Mutational analysis of a nanobody against the exodeoxyribonuclease 7 small subunit

A phenylalanine projecting from a helix was the most distinctive residue of the site on the target, the exodeoxyribonuclease 7 small subunit from Cyanophyceae. All structures and binding outcomes described here were computed, and none came from an assay.

Target sequence: MSDSTRTSRRKSASVPNQEAWNYEVTVAKVEAIVNKIESGEMELASVFDEFNAAIEYLRQCENFLAQKRQQMNLVIHTLAEETESF

Starting nanobody (VHH) sequence: QVQLVESGGGLVQAGGSLRLSCAASGRGFRELVAGWFRQAPGKERDIVAAIIWSTGQTYYADSVKGRFTISRDNAKNTVYLQMNSLKPEDTAVYYCNALLGDHESGESEYSWGQGTQVTVSS

Predicted starting complex, target first:
Amino acid sequence: MSDSTRTSRRKSASVPNQEAWNYEVTVAKVEAIVNKIESGEMELASVFDEFNAAIEYLRQCENFLAQKRQQMNLVIHTLAEETESF
Amino acid sequence: QVQLVESGGGLVQAGGSLRLSCAASGRGFRELVAGWFRQAPGKERDIVAAIIWSTGQTYYADSVKGRFTISRDNAKNTVYLQMNSLKPEDTAVYYCNALLGDHESGESEYSWGQGTQVTVSS
């Protein structure tokens, strides 16, 4: 360690945008928009943009779930290959 | 790519009626929200009415409530604006706008029509 003092750049590696993202929080945002629609509280001026935001939040949630399914599929394939001979 | 085409505009006397149509053409899309906007000379474009495609729930500007009705025809991918009791103040270019969803990706995008002129004479 030729750097003398403590500012460990490795330890402060930037947080990817995804580390602040949360599935349950995003579902709650969708639920809030749906509640506005169902209650009639949504303003005309907001209808397009709020609906578009809900679609984007749902897409984020679907991508997260797809990533988790892919990770699980890789684990399953790895376990199956551990018993395989060439 | 989706195209929106408005029709039904024209010249009408105050108190009269017109019906605007907005037909969507293209493949691989689903309409999510559709609406009508209008722009009078020298004014900003204002939203007039909107409909949520899946539920049929409708929204109206205060200035048109009770006089205008937005509706849709799922089989034709067409949105209508029935305009009754027209006033000279309703004179504007009317544009349809839709929020569209792509069947494959689930992404959404806005699409605008070219506009149709409505002129209400006193």

Residues were numbered sequentially along each chain, not by an antibody scheme. In the starting complex that phenylalanine, F48, was surrounded by binder V33, F37, I47, N97, L99 and Y110. The binder's CDR1 also covered target F51 and I55, its CDR2 reached I37, M42, L44 and V47, and its CDR3 hydrogen-bonded to D49 and N52. Each trial mutated the best design so far, called the incumbent, and was compared with it.

Trial 1. Following V33L/A34G/G35S, the complex was predicted to be far less stable. Binder V33 had rested against target F48 and F51, while A34 and G35 only grazed F48. The variant could not be placed reliably on the target. Larger side chains at 33 and 35 may have crowded the phenylalanines, although no single mutation could be blamed.

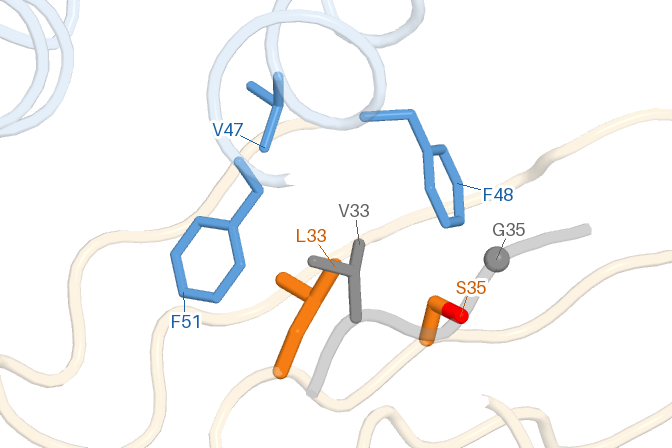
V33L and G35S beside target V47, F48 and F51, with old side chains in gray, new ones in orange and target residues in blue. Throughout, dashed lines are the polar contacts of just the one model drawn; the text follows the consensus of the predictions, so the two can differ.

Trial 2. Put simply, T55S/Q57N/S105T/Y110T was predicted to make the binder stick less tightly. Binder Y110 had lain against target F48 and N52 and hydrogen-bonded to D49 and the F48 backbone, while Q57 had bonded to the target's I37 backbone. No dependable pose emerged, but threonine was probably too short to replace the tyrosine's ring and distant hydroxyl.

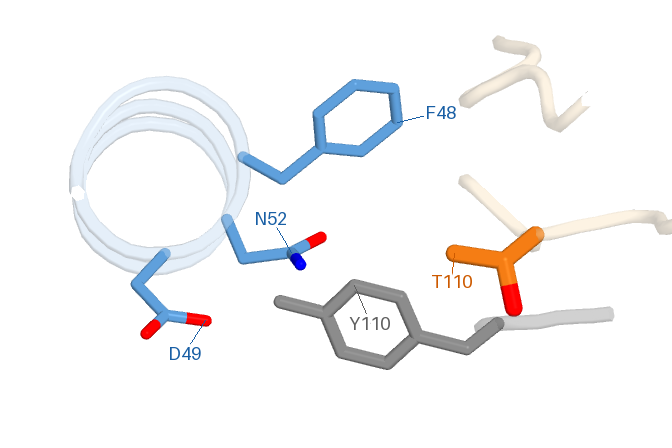
Y110T with target F48, D49 and N52.

Trial 3. Under V33W/I52V/Q57V/E107T, the predicted affinity moved sharply downward, and the binding geometry became uncertain. Binder V33 had contacted target F48 and F51, and I52 had contacted I37 and F51. Tryptophan may have overfilled the space beside the two rings, and valine at 57 had no polar side chain to bond with target I37.

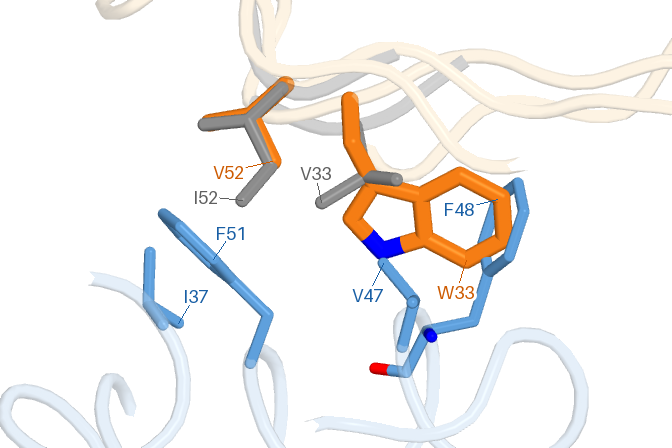
V33W and I52V laid onto the earlier pose, with target I37, V47, F48 and F51.

Trial 4. Following N97S/G106S, the modelled complex was about equally stable, and the incumbent stayed. Serine at binder position 97 still contacted target F48. Binder S106 met target R59 and hydrogen-bonded to E62, but binder Q57 lost its bond to the target's I37 backbone. The gain and the loss may have offset each other.

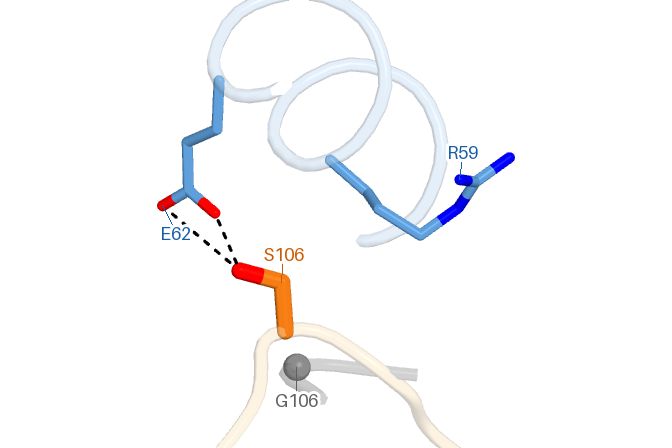
G106S with target R59 and E62.

Trial 5. With G35D/Y59L, the binder was expected to stick far less tightly. Binder Y59 had covered the hydrophobic patch of target M42, L44 and V47, and the variant had no well-defined pose. Leucine offered less surface than tyrosine, while aspartate at 35 probably put a charge near target F48, where shedding its water would be costly.

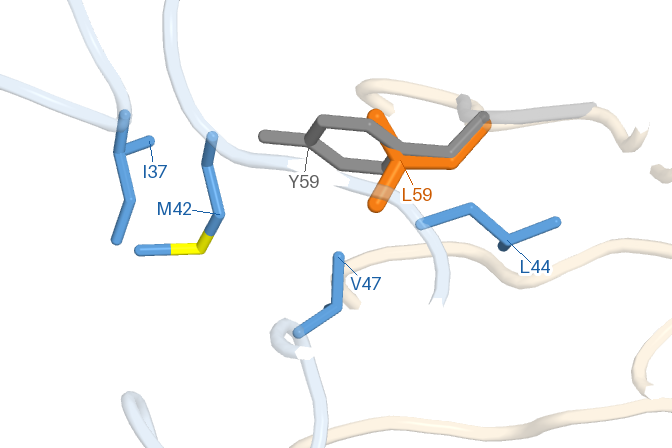
Y59L superposed on the earlier pose, with target I37, M42, L44 and V47.

Trial 6. Under V33I/G35Q/G106L, the computed affinity fell steeply, leaving no trustworthy pose. All three mutations added bulk, at binder positions 33 and 35 near target F48 and at 106 near target I55. Crowding was a plausible cause, as was the loss of two glycines, which permit backbone shapes that other residues disfavor.

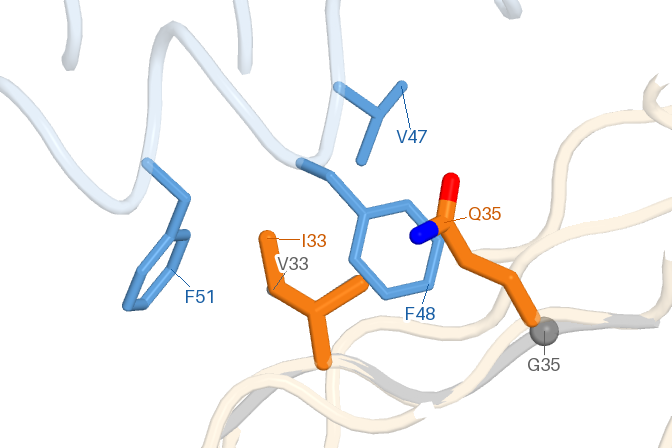
V33I and G35Q laid onto the earlier pose, with target V47, F48 and F51.

Trial 7. Following V33F/Q57E, the complex was computed to be much less stable, and its arrangement was unresolved. An aromatic ring might seem a natural partner for target F48 and F51, but compact binder V33 may already have filled the available space. Glutamate at 57 also could not donate a hydrogen bond to the target's I37 backbone, as glutamine could.

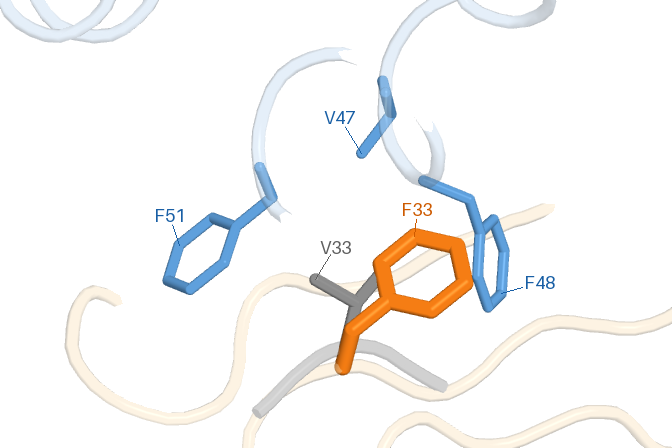
V33F overlaid on the earlier pose, with target V47, F48 and F51.

Trial 8. In the prediction, L32M/G35M/A98Y/L99H made the binder stick much less tightly. Binder L99 had contacted target F48, F51 and N52, and L32 had contacted F51 and I55. No reliable pose remained. The more polar histidine may have suited the phenylalanines poorly, and the large residues at 35 and 98 may have lacked room.

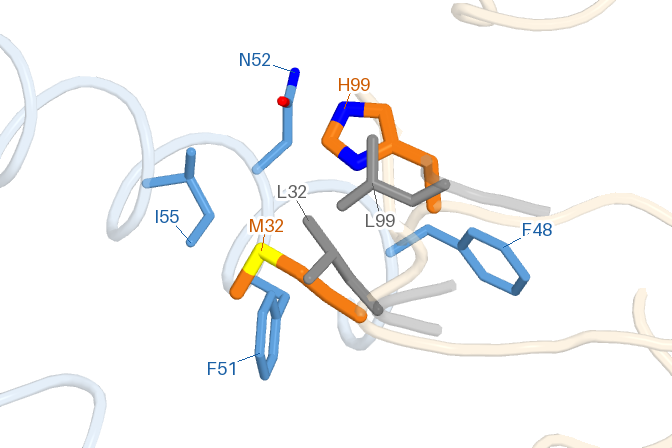
L99H and L32M laid onto the earlier pose, with target F48, F51, N52 and I55.

Trial 9. Under L32F/A98L, the predicted affinity moved downward. Binder F32 lay against target F51 and I55 as leucine had, and L98, like the alanine before it, only brushed F48. The contacts did not explain the decline.

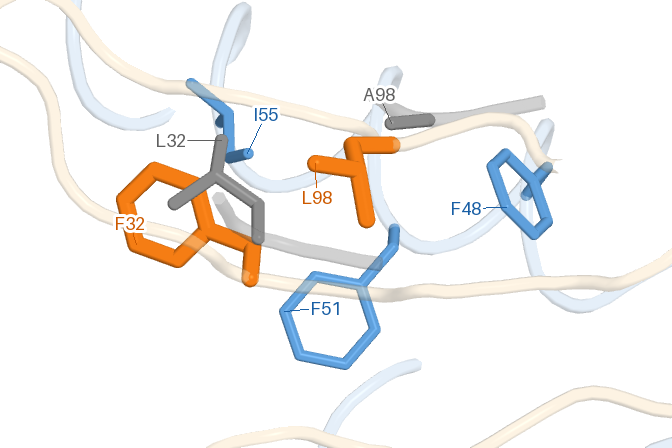
L32F and A98L with target F48, F51 and I55.

Trial 10. Following G35P/A50P/S105T/Y110R, the modelled complex was far less stable and had no settled geometry. Arginine could in principle pair with target D49, but it removed the binder's ring against F48 and N52. The prolines, at positions that had only skimmed the target, may also have distorted the nanobody's strands, since proline lacks a backbone hydrogen-bond donor.

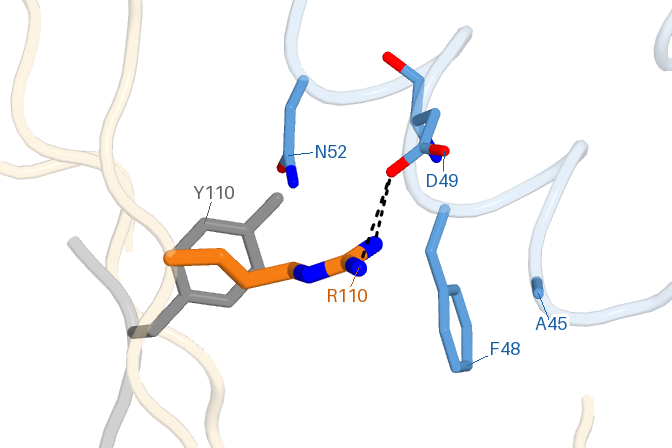
Y110R with target A45, F48, D49 and N52.

Trial 11. Put simply, G35K/Y59K/Y110N was predicted to loosen the binder's hold greatly. It removed the tyrosine covering target M42, L44 and V47 along with the one engaging F48, D49 and N52. The new contacts could not be established, but two charged lysines were probably ill suited to this largely hydrophobic surface.

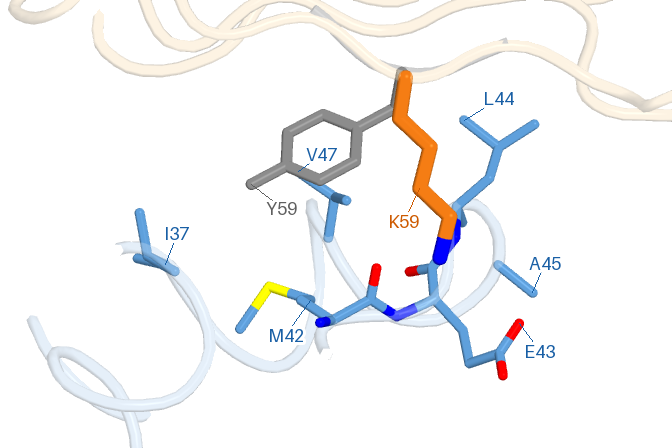
Y59K superposed on the earlier pose, with target residues including I37, M42, L44 and V47.

Trial 12. Under N97Y/G101I, the predicted affinity moved upward, and the variant became the incumbent. Binder Y97 met target F48 with an aromatic ring in place of a small amide, while I101 lightly touched target I55. Elsewhere, binder V33 and I52 gained contact with target V47, Y110 gained a hydrogen bond to N52, and F37 lost contact with F48. Better aromatic packing was a reasonable explanation, though neither mutation was tested alone.

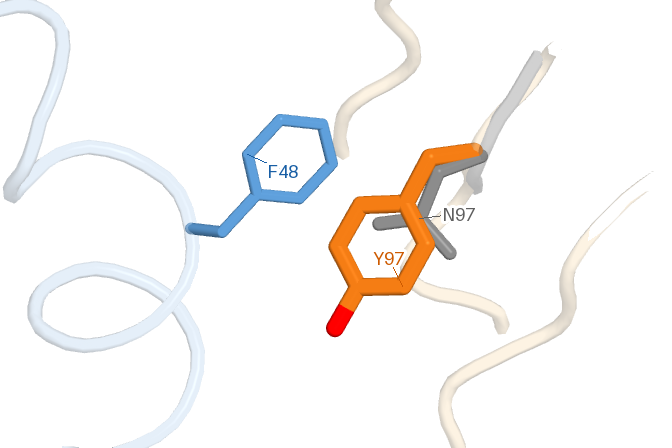
N97Y with target F48, the old binder laid onto the new pose.

Trial 13. Following I52V/S105T, the complex was predicted to be about as stable as before, and the variant was not retained. The shorter binder V52 gave up close packing with target I37 and V47, while the T105 backbone bonded to target R59. Binder Y59 replaced Q57 in bonding to the target's I37 backbone, and Y110 lost its bond to N52. These exchanges apparently balanced.

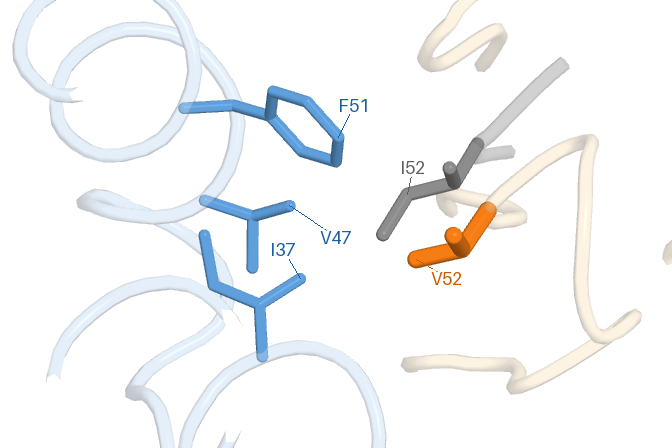
I52V with target I37, V47 and F51.

Trial 14. With I52V/T55N/H103S, the binder was predicted to stick more tightly, and all three mutations entered the incumbent. Where T55 had made no lasting contact, binder N55 lay against target E38 and hydrogen-bonded to its backbone. Binder S54 and Q57 also engaged E38, although the bonds from Q57 to target I37 and from Y110 to N52 were lost. Because V52 had appeared in the neutral trial 13 and S103 made no steady contact, N55 was the likeliest contributor, but it was not isolated.

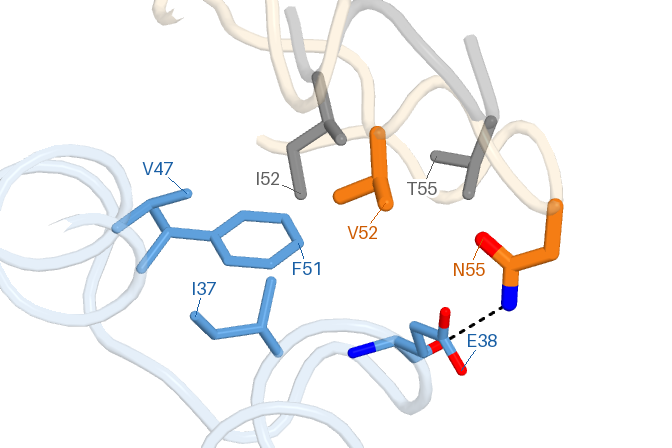
I52V and T55N with target I37, E38, V47 and F51.

Trial 15. Under R30I/L32Q/T58P/E109Y, the computed affinity rose, and this variant became the incumbent. Binder Q32 kept leucine's contact with target F51 but not with I55, and the other three positions had no stable contact before or after. Binder L99 gained packing against target F48 and I55, and Y110 recovered its bond to N52. The benefit may therefore have come indirectly, through the seating of CDR3.

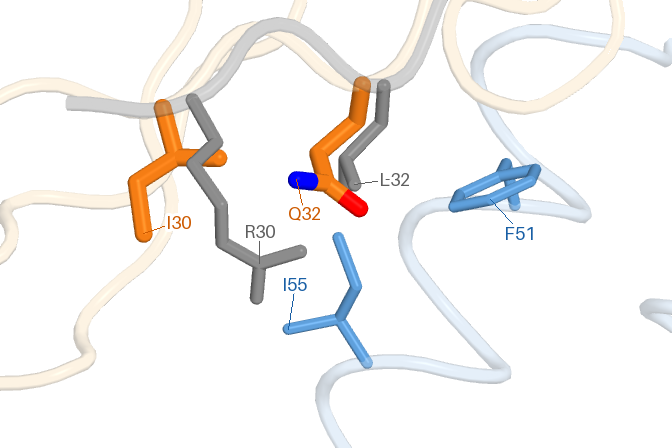
L32Q and R30I with target F51 and I55.

Trial 16. Following N55Q/Y110T, the modelled complex was far less stable, with no credible pose. Binder N55 had bonded to the target's E38 backbone, and Y110 to D49, N52 and the F48 backbone. Glutamine's extra methylene may have misplaced the amide, and threonine probably could not span the tyrosine's partners, consistent with trial 2.

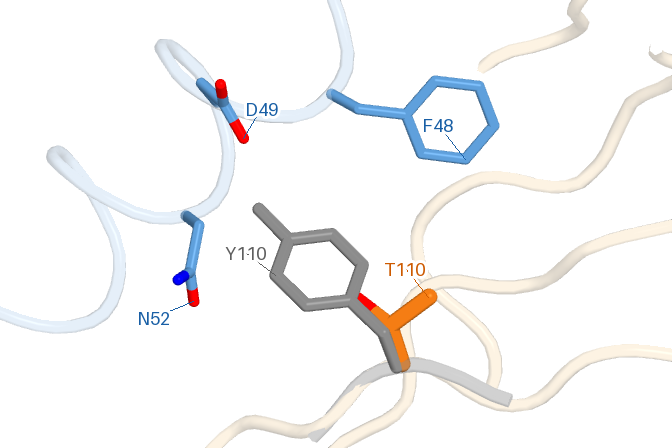
Y110T laid onto the earlier pose, with target F48, D49 and N52.

Trial 17. In short, L99A/I101L was expected to make the binder stick far less tightly. Binder A99 still reached target F48 and F51 but no longer N52 or I55, and L101 lost the contact that isoleucine had made with I55. Hydrogen bonds from binder Y110 to target D49 and N52, and from S105 to R59, also disappeared. This suggested that hydrophobic packing held CDR3 in position for its polar contacts.

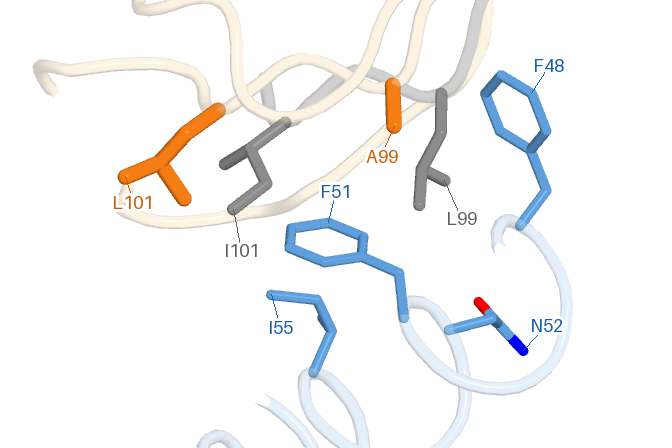
L99A and I101L with target F48, F51, N52 and I55.

Trial 18. Under N55M/G106D, the predicted affinity dropped sharply, and the binder could not be placed with confidence. Methionine lacked the amide with which binder N55 had bonded to the target's E38 backbone. Aspartate might have complemented target R59, but binder G106 already bonded to that residue through its backbone, possibly in a conformation that favored glycine.

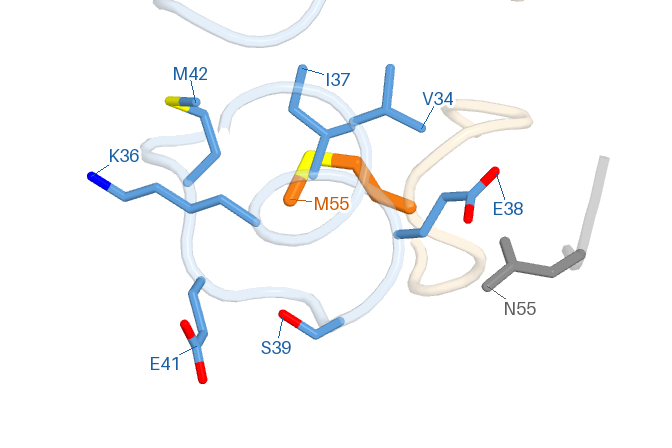
N55M overlaid on the earlier pose, with target residues including K36, I37, E38 and S39.

The best design overall was that of trial 15, which was predicted to bind far better than the starting nanobody. It carried R30I/L32Q/I52V/T55N/T58P/N97Y/G101I/H103S/E109Y, and its interface was modelled with confidence.

Final sequence: QVQLVESGGGLVQAGGSLRLSCAASGRGFIEQVAGWFRQAPGKERDIVAAIVWSNGQPYYADSVKGRFTISRDNAKNTVYLQMNSLKPEDTAVYYCYALLIDSESGESYYSWGQGTQVTVSS

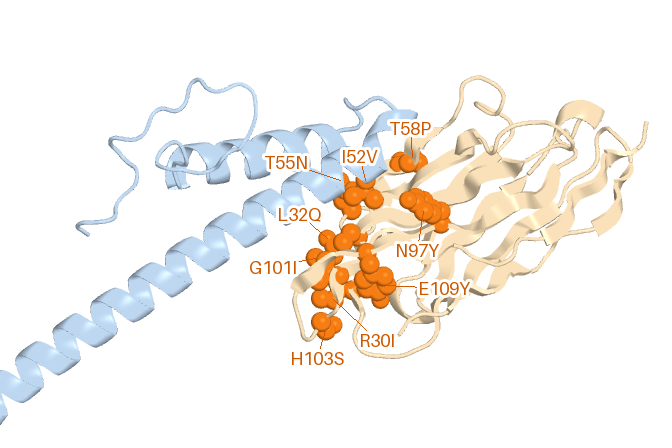
The whole final complex, with the target in pale blue, the binder in pale orange and side chains that differ from the start as orange spheres.

The predictions favored a close hydrophobic fit around target F48, F51 and I55. The binder supplied it with a compact valine at 33, tyrosine at 97, leucine at 99 and isoleucine at 101, supported by I47 and A50, while position 32 tolerated a polar glutamine. Two further tyrosines combined packing with hydrogen bonding. Binder Y110 engaged target F48, D49 and N52, and Y59 covered M42, L44 and V47 while bonding to the backbone of I37 and G40.

At the edges, the predictions favored polar partners. Binder S54 and N55 hydrogen-bonded to target E38, S108 bonded to N52, and target R59 was held by the backbone of binder S105 and G106 and a salt bridge from E107. They disfavored designs that enlarged binder V33, replaced G35, shortened L99, lengthened N55, removed the ring at 59 or 110, or brought charge against the hydrophobic patch. Because every trial combined mutations, these preferences were inferences, best supported where the pattern recurred, at positions 33, 35 and 110.